# Fitting a nanobody to a lipocalin-like domain

How can a binder bury oily surface when charged groups lie all around it? That is the problem posed by this site on a lipocalin-like domain-containing protein from Polynucleobacter, where aromatic side chains on strands and loops are mixed with histidines, arginines and lysines. The structures here are computed and the binding outcomes are predictions, with no measured affinities behind them.

Target: MLGTWTGMSNSAVSGAGHFHPTEAGKEKAVRFRSVEYVMVIDKEEGRNFVGSIGATNNKHSTDAKRKEVLMGAYAKDMKSGVMVNETGSFTFKLADSKNLEVCYTQVSASPKVASCFEMTKK

Starting nanobody: QVQLVESGGGLVQAGDSLTLSCAASGRDVDFFEVGWFRQHPGKEREFVASILMEDGKTYYADSVKGRFTISRDDVKNMVYLQMNSLKPEDTAVYYCAAKDAFYGIGYGGNKDYWGQGTQVTVSS

Predicted starting complex, target first:
Amino acid sequence: MLGTWTGMSNSAVSGAGHFHPTEAGKEKAVRFRSVEYVMVIDKEEGRNFVGSIGATNNKHSTDAKRKEVLMGAYAKDMKSGVMVNETGSFTFKLADSKNLEVCYTQVSASPKVASCFEMTKK
Amino acid sequence: QVQLVESGGGLVQAGDSLTLSCAASGRDVDFFEVGWFRQHPGKEREFVASILMEDGKTYYADSVKGRFTISRDDVKNMVYLQMNSLKPEDTAVYYCAAKDAFYGIGYGGNKDYWGQGTQVTVSS
Repeated sequence: MLGTWTGMSNSAVSGAGHFHPTEAGKEKAVRFRSVEYVMVIDKEEGRNFVGSIGATNNKHSTDAKRKEVLMGAYAKDMKSGVMVNETGSFTFKLADSKNLEVCYTQVSASPKVASCFEMTKK
Repeated sequence: QVQLVESGGGLVQAGDSLTLSCAASGRDVDFFEVGWFRQHPGKEREFVASILMEDGKTYYADSVKGRFTISRDDVKNMVYLQMNSLKPEDTAVYYCAAKDAFYGIGYGGNKDYWGQGTQVTVSS
């Protein structure tokens, strides 16, 4: 997992507020979104690892924004496992050394998020 | 911390045009909704228009559709409100507002940011 990973999310999101009247403060409508993420795993120690994940806006910069700490653990196979951020959790599976499959859930915070997508190692 | 500074308010006659500007600074607003509210004397602030900085999607209150246009300059982090065919009932203090509109993995912010306001007065 050590290194830098990128991928486009594929997410269902609900519970977010807006200024505009049709959605401001009362709407639970589900929206579908794709956002580019950069994940950096910078330390591994046995079955455990740490890093960060952040979103980018490809229109202006490739640098990750909104970086959050990730903490993770491999399953016994050393090819799959879990990660957590402050608000939700990932499951992951290495398809190979450069291809990662992830699914993310965020249920106890606003917004709620469900997302499964692929990441590739730079 | 986002700081919002409005400019471009003033006194105009009915039928005139006016452009308001909002400069955003302090942090990146690439995933924010930025927009305008207005407050008539003795009333609560009401929504006027907004733009999603990520993709440029715009929203308007019914009372200003067809007359007002919101736009952005992503490089300068500026948002503009072009107000055409102004009416006396458009007289208000106009506030720039920003809200984190990032809805994805790890989002947890819910803070609204407000400018100090700029007066627009439309005489009949």

Numbering runs sequentially along each chain, without an antibody scheme. Every edit is to the nanobody, and each mutant is compared with the parent, the best design so far.

## 1. What does F102Y do in CDR3?

F102Y is predicted to leave the complex about as stable as before. F102 rests against target V35, Y37, A55 and R66. Tyrosine adds a hydrogen bond to Y37 but gives up V35, which may be an even trade. The parent stays.

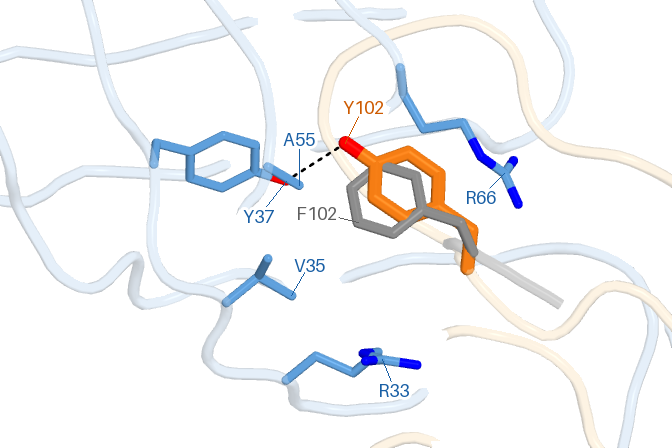
F102Y near target V35, Y37, A55 and R66, with the old side chain gray, the new one orange and target residues blue. These views use one predicted model apiece and draw its polar contacts as dashes; a bond that most other predictions lack is treated as absent in the text.

## 2. How do A98S and Y107F fare in CDR3?

Together they are predicted to destabilize the complex, and both are dropped. In the parent, A98 grazes target F19, while Y107 lies against target P111 and hydrogen-bonds through its backbone to Q106. The mutant has no reliable pose, so the cause is unclear.

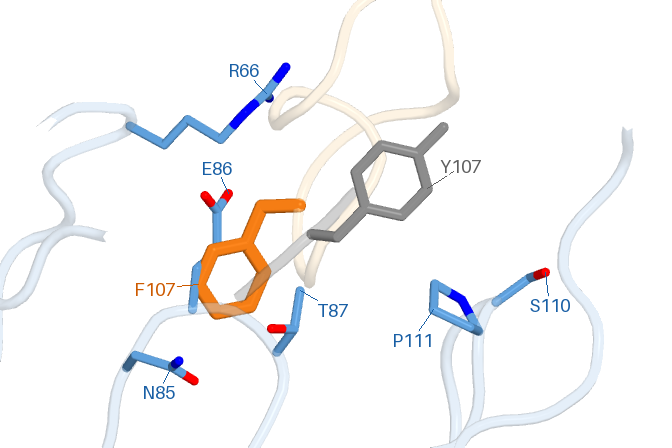
Y107F, overlaid on the parent's pose, near target T87, S110 and P111.

## 3. What follows from Y59F, F102I and G106E?

The prediction is a strongly destabilized complex, with no dependable pose, so the parent stands. Y59 in CDR2 touches target H20, and the backbone of G106 in CDR3 bonds to target Q106. Losing the ring at 102 or adding charge at 106 could each be costly.

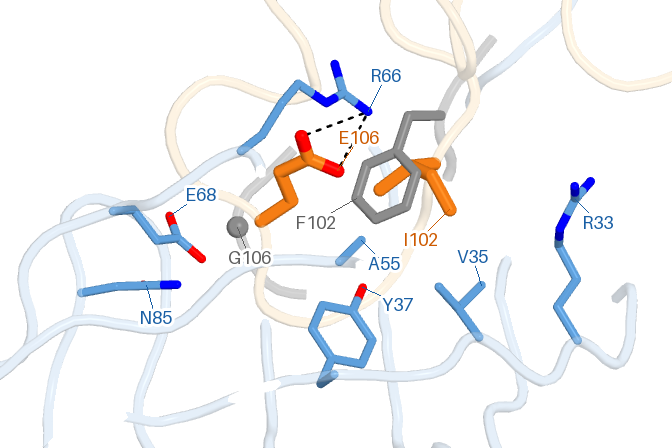
G106E and F102I with target Y37, R66 and E68.

## 4. What about Y103L, I105S and G106N in CDR3?

These edits are predicted to destabilize the complex and are discarded. Y103 covers target V13, A16, H18 and R33, and I105 nestles among target Y37, F90, Y104 and F117. Serine seems a poor match for that aromatic cluster, but the pose is uncertain and no edit is isolated.

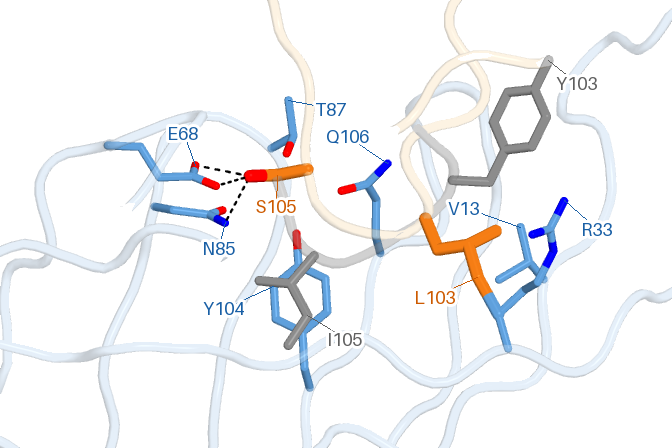
Y103L and I105S with target V13, R33, Y104 and Q106.

## 5. What happens with A98V, K99E and Y107L?

A destabilized complex is predicted, and the parent remains. K99 in CDR3 lies against target H18 and F19. Glutamate reverses its charge, valine adds bulk at 98, and leucine removes the ring beside target P111. Without a trustworthy pose, their effects cannot be separated.

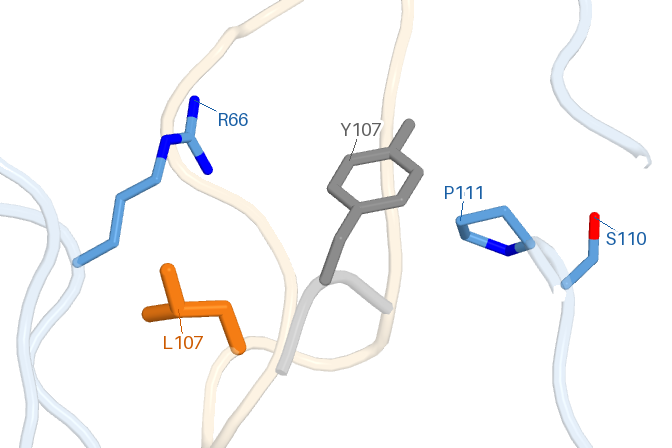
Y107L, placed on the parent's pose, near target R66, S110 and P111.

## 6. What does F32A do in CDR1?

F32A is predicted to destabilize the complex and is not kept. F32 only brushes target R66 and the mutant's pose is unresolved, so contacts explain little. The ring may support the nanobody's own loops.

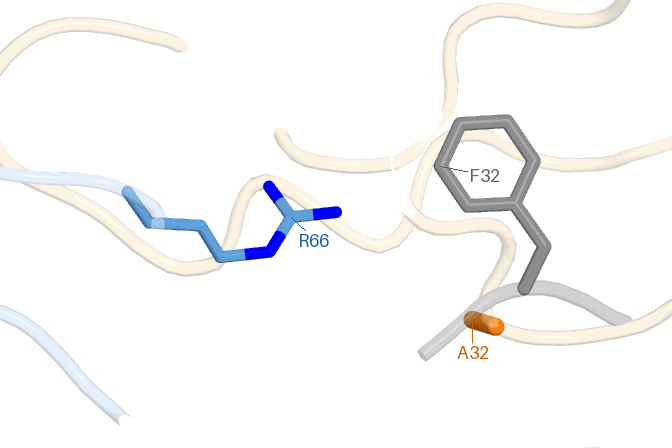
F32A, superimposed on the parent's pose, beside target R66.

## 7. How does K99R fare alongside F102Y?

The pair is predicted to stabilize the complex and gives the new parent. Like lysine, R99 touches target F19, but it also hydrogen-bonds to the backbone of G17 and H18. Y102 again trades target V35 for a bond to Y37.

Elsewhere, binder L52 meets target H18 and binder G108 bonds to target S110, while binder D28 loses its salt bridge to target K65. Since F102Y alone is about neutral, arginine probably supplies the gain, though the edits may cooperate.

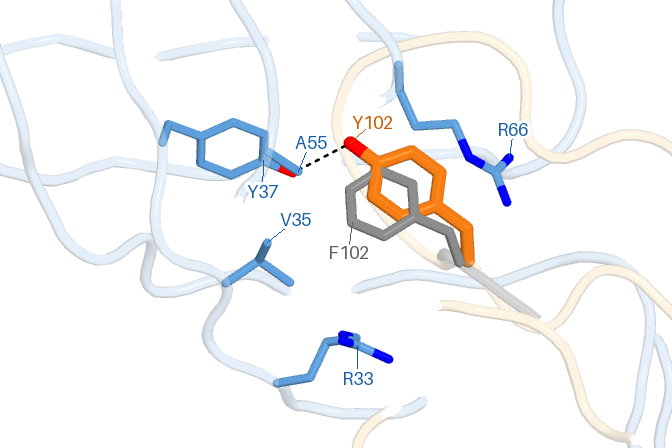
F102Y with target R33, V35, Y37, A55 and R66.

## 8. What is the effect of M53Q in CDR2?

This edit is predicted to destabilize the complex severely, so methionine stays. M53 has no lasting contact with the target and the mutant has no reliable pose, leaving the loss unexplained.

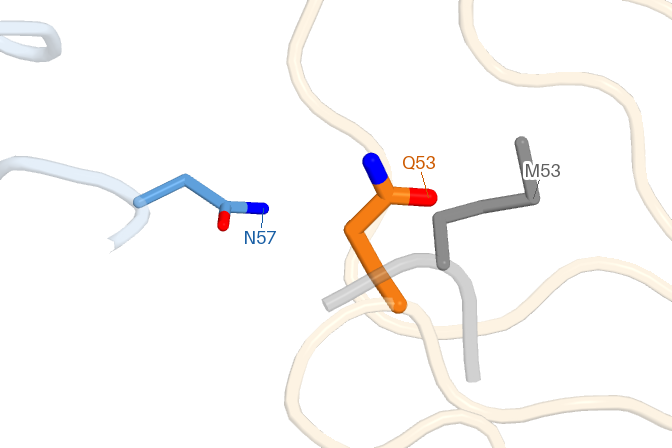
M53Q, laid over the parent's pose, near target N57.

## 9. What comes of L52D and I105P?

A large destabilization is predicted, and neither edit survives. Aspartate puts charge where CDR2's L52 touches target H18. Proline removes the backbone NH at 105, where the main chain bonds to target Y37, and offers the aromatic cluster less side chain. Either could matter, but the pose is too uncertain to tell.

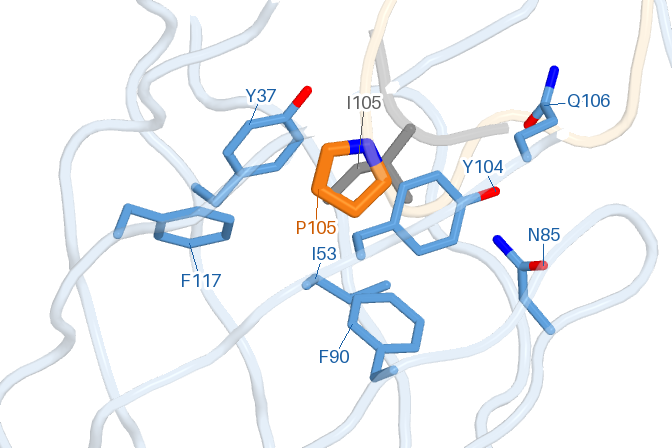
I105P among target Y37, I53, F90, Y104 and F117.

## 10. What do V34I, Y107W and G108N do together?

They are predicted to stabilize the complex, and all pass into the new parent. In the outgoing parent, Y107 touches target T87 and bonds through its backbone to E68. W107 instead lies against target V13, G15 and P111, with a backbone bond to Q106.

N108 loses glycine's bond to target S110 and only skims P111, while position 34 in CDR1 still makes no steady contact. The broad indole ring is a plausible source of the gain, but it is not tested alone.

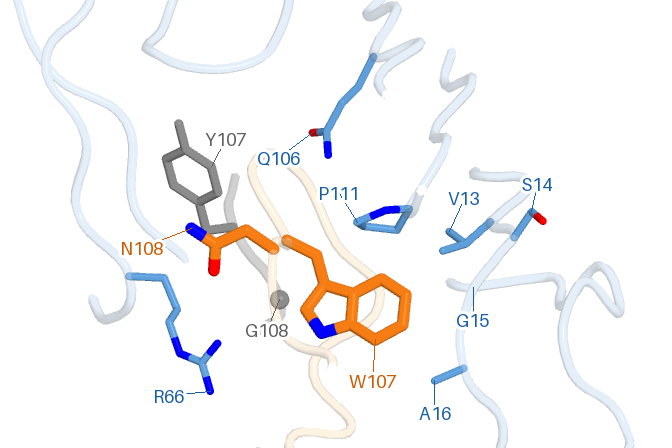
Y107W and G108N with target V13, G15, Q106 and P111.

## 11. How does the complex respond to Y103P?

It is predicted to be sharply destabilized, so tyrosine is retained. Proline keeps target V13 and R31 and reaches P111, but loses H18, R33 and the bond to the backbone of A16. Neighboring binder Y102 also loses its bonds to target R33 and Y37, suggesting that proline distorts CDR3.

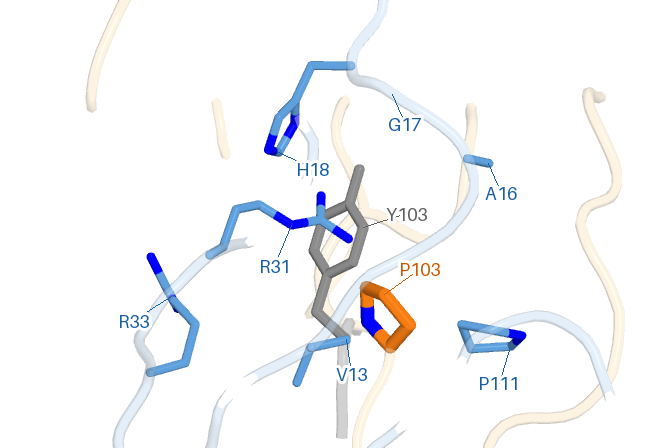
Y103P with target V13, A16, H18, R31 and R33.

## 12. What about A97P with G106M in CDR3?

The combination is predicted to destabilize the complex greatly and is set aside. P97 touches target F19 as alanine does. M106 reaches target Y37, I53, R66 and E68, among others, but loses glycine's backbone bond to Q106. Proline may strain the loop's base, or methionine may displace the loop; a wider reach is no guarantee of a better fit.

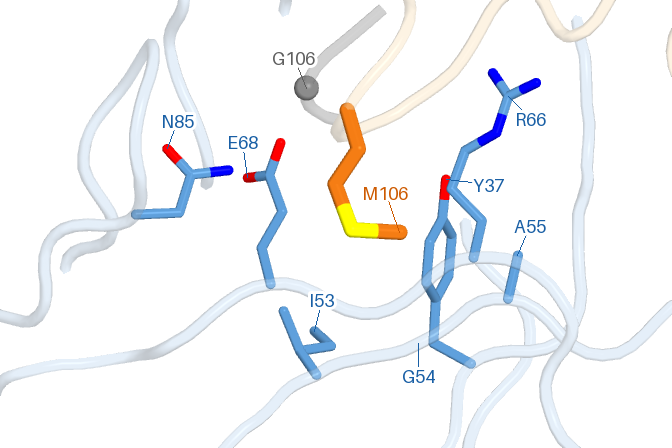
G106M with target Y37, I53, R66 and E68.

## 13. What does A97L do?

A97L is predicted to stabilize the complex substantially, making this mutant the parent. Both residues touch target F19, but leucine's longer, flexible side chain probably fills the space around that ring better. Binder S50 now also meets F19 and binder E33 packs against target H20, although binder R99 and Y103 lose bonds to the target's backbone.

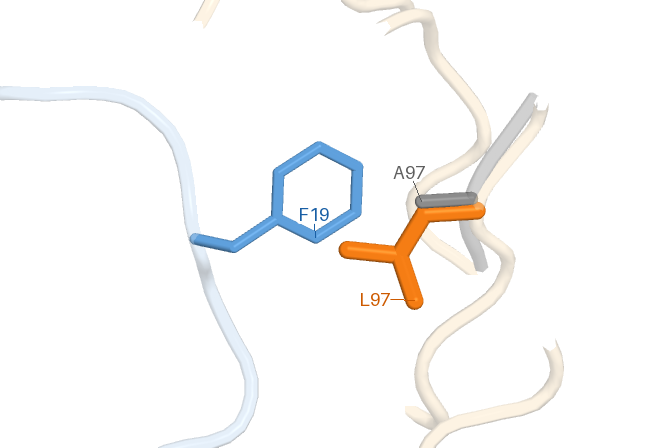
A97L beside target F19.

## 14. How does E33T fare in CDR1?

Strong destabilization is predicted, and glutamate stays. E33 lies along target H18, F19 and H20 and hydrogen-bonds to the backbone of F19 and H20. Threonine still touches H18 and F19 but makes neither bond, probably because it is too short and lacks the carboxylate.

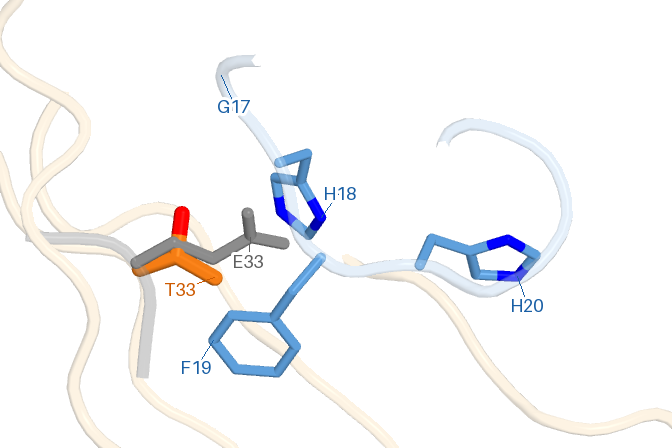
E33T with target H18, F19 and H20.

## 15. What happens with F31I and E33R in CDR1?

The pair is predicted to destabilize the complex markedly and is dropped. Isoleucine removes a ring that rests on target A55, N57 and R66, while arginine replaces a hydrogen-bond acceptor with a positively charged donor. No reliable pose emerges, but the result is consistent with a need for glutamate at 33.

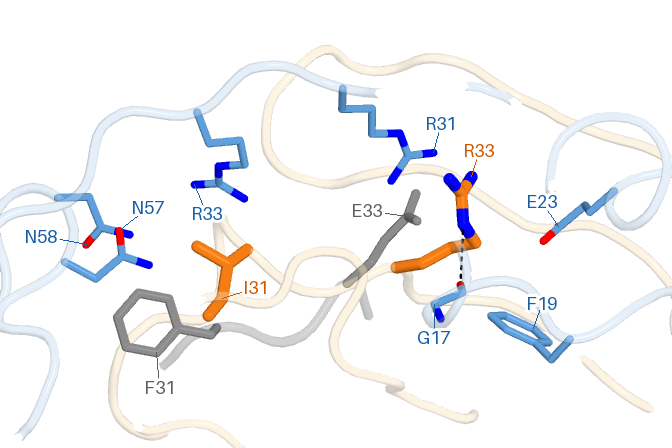
E33R and F31I with target F19, R31, R33 and N57.

## 16. What does Y102F do in this parent?

Restoring phenylalanine is predicted to stabilize the complex, and the edit is kept. F102 gives up the hydrogen bond to target Y37, packs against V35 and Y37, and retains its backbone bond to R33. Binder E33 also gains a bond to target H18. The two rings are about equal in the starting design, so the preference apparently depends on the intervening edits.

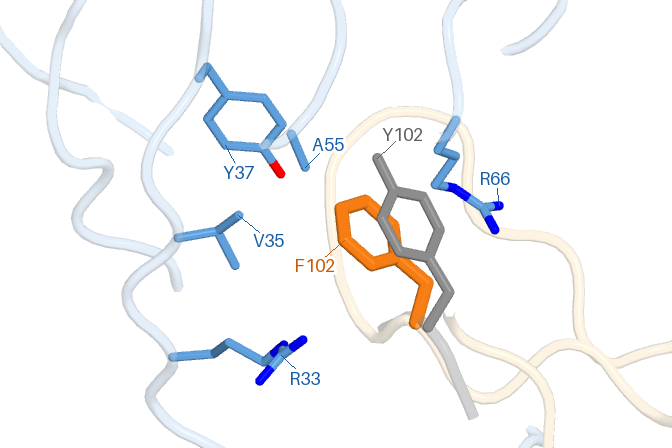
Y102F with target R33, V35, Y37, A55 and R66.

## What does this target want from a binder?

The best design carries V34I, A97L, K99R, Y107W and G108N, and is predicted to form a much more stable complex than the starting nanobody.

Final nanobody: QVQLVESGGGLVQAGDSLTLSCAASGRDVDFFEIGWFRQHPGKEREFVASILMEDGKTYYADSVKGRFTISRDDVKNMVYLQMNSLKPEDTAVYYCLARDAFYGIGWNGNKDYWGQGTQVTVSS

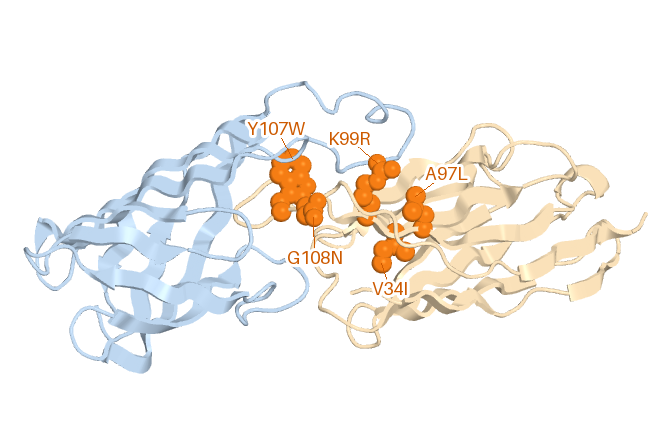
The whole final complex, with the target pale blue, the binder pale orange and side chains that differ from the start as orange spheres.

The predictions favor enclosing target F19 with binder F37, F47, L97 and R99, with leucine at 97 the clearest single gain. They also favor glutamate at binder position 33, hydrogen-bonding to the target's H18–H20 loop.

Along CDR3, the preferred set is phenylalanine at 102 against target V35 and Y37, tyrosine at 103 by H18 and R31, isoleucine at 105 in the aromatic cluster, glycine at 106 bonding to Q106, and tryptophan at 107 by V13 and P111. Support for the last three comes only from combined edits. Binder D30, E54 and D100 pair with target K65, R33 and R66, though no mutant tests them.

The predictions argue against proline in CDR3, most clearly at 103, against losing the carboxylate at 33, and against assuming that binder F32 and M53 are free to change because they have little contact with the target.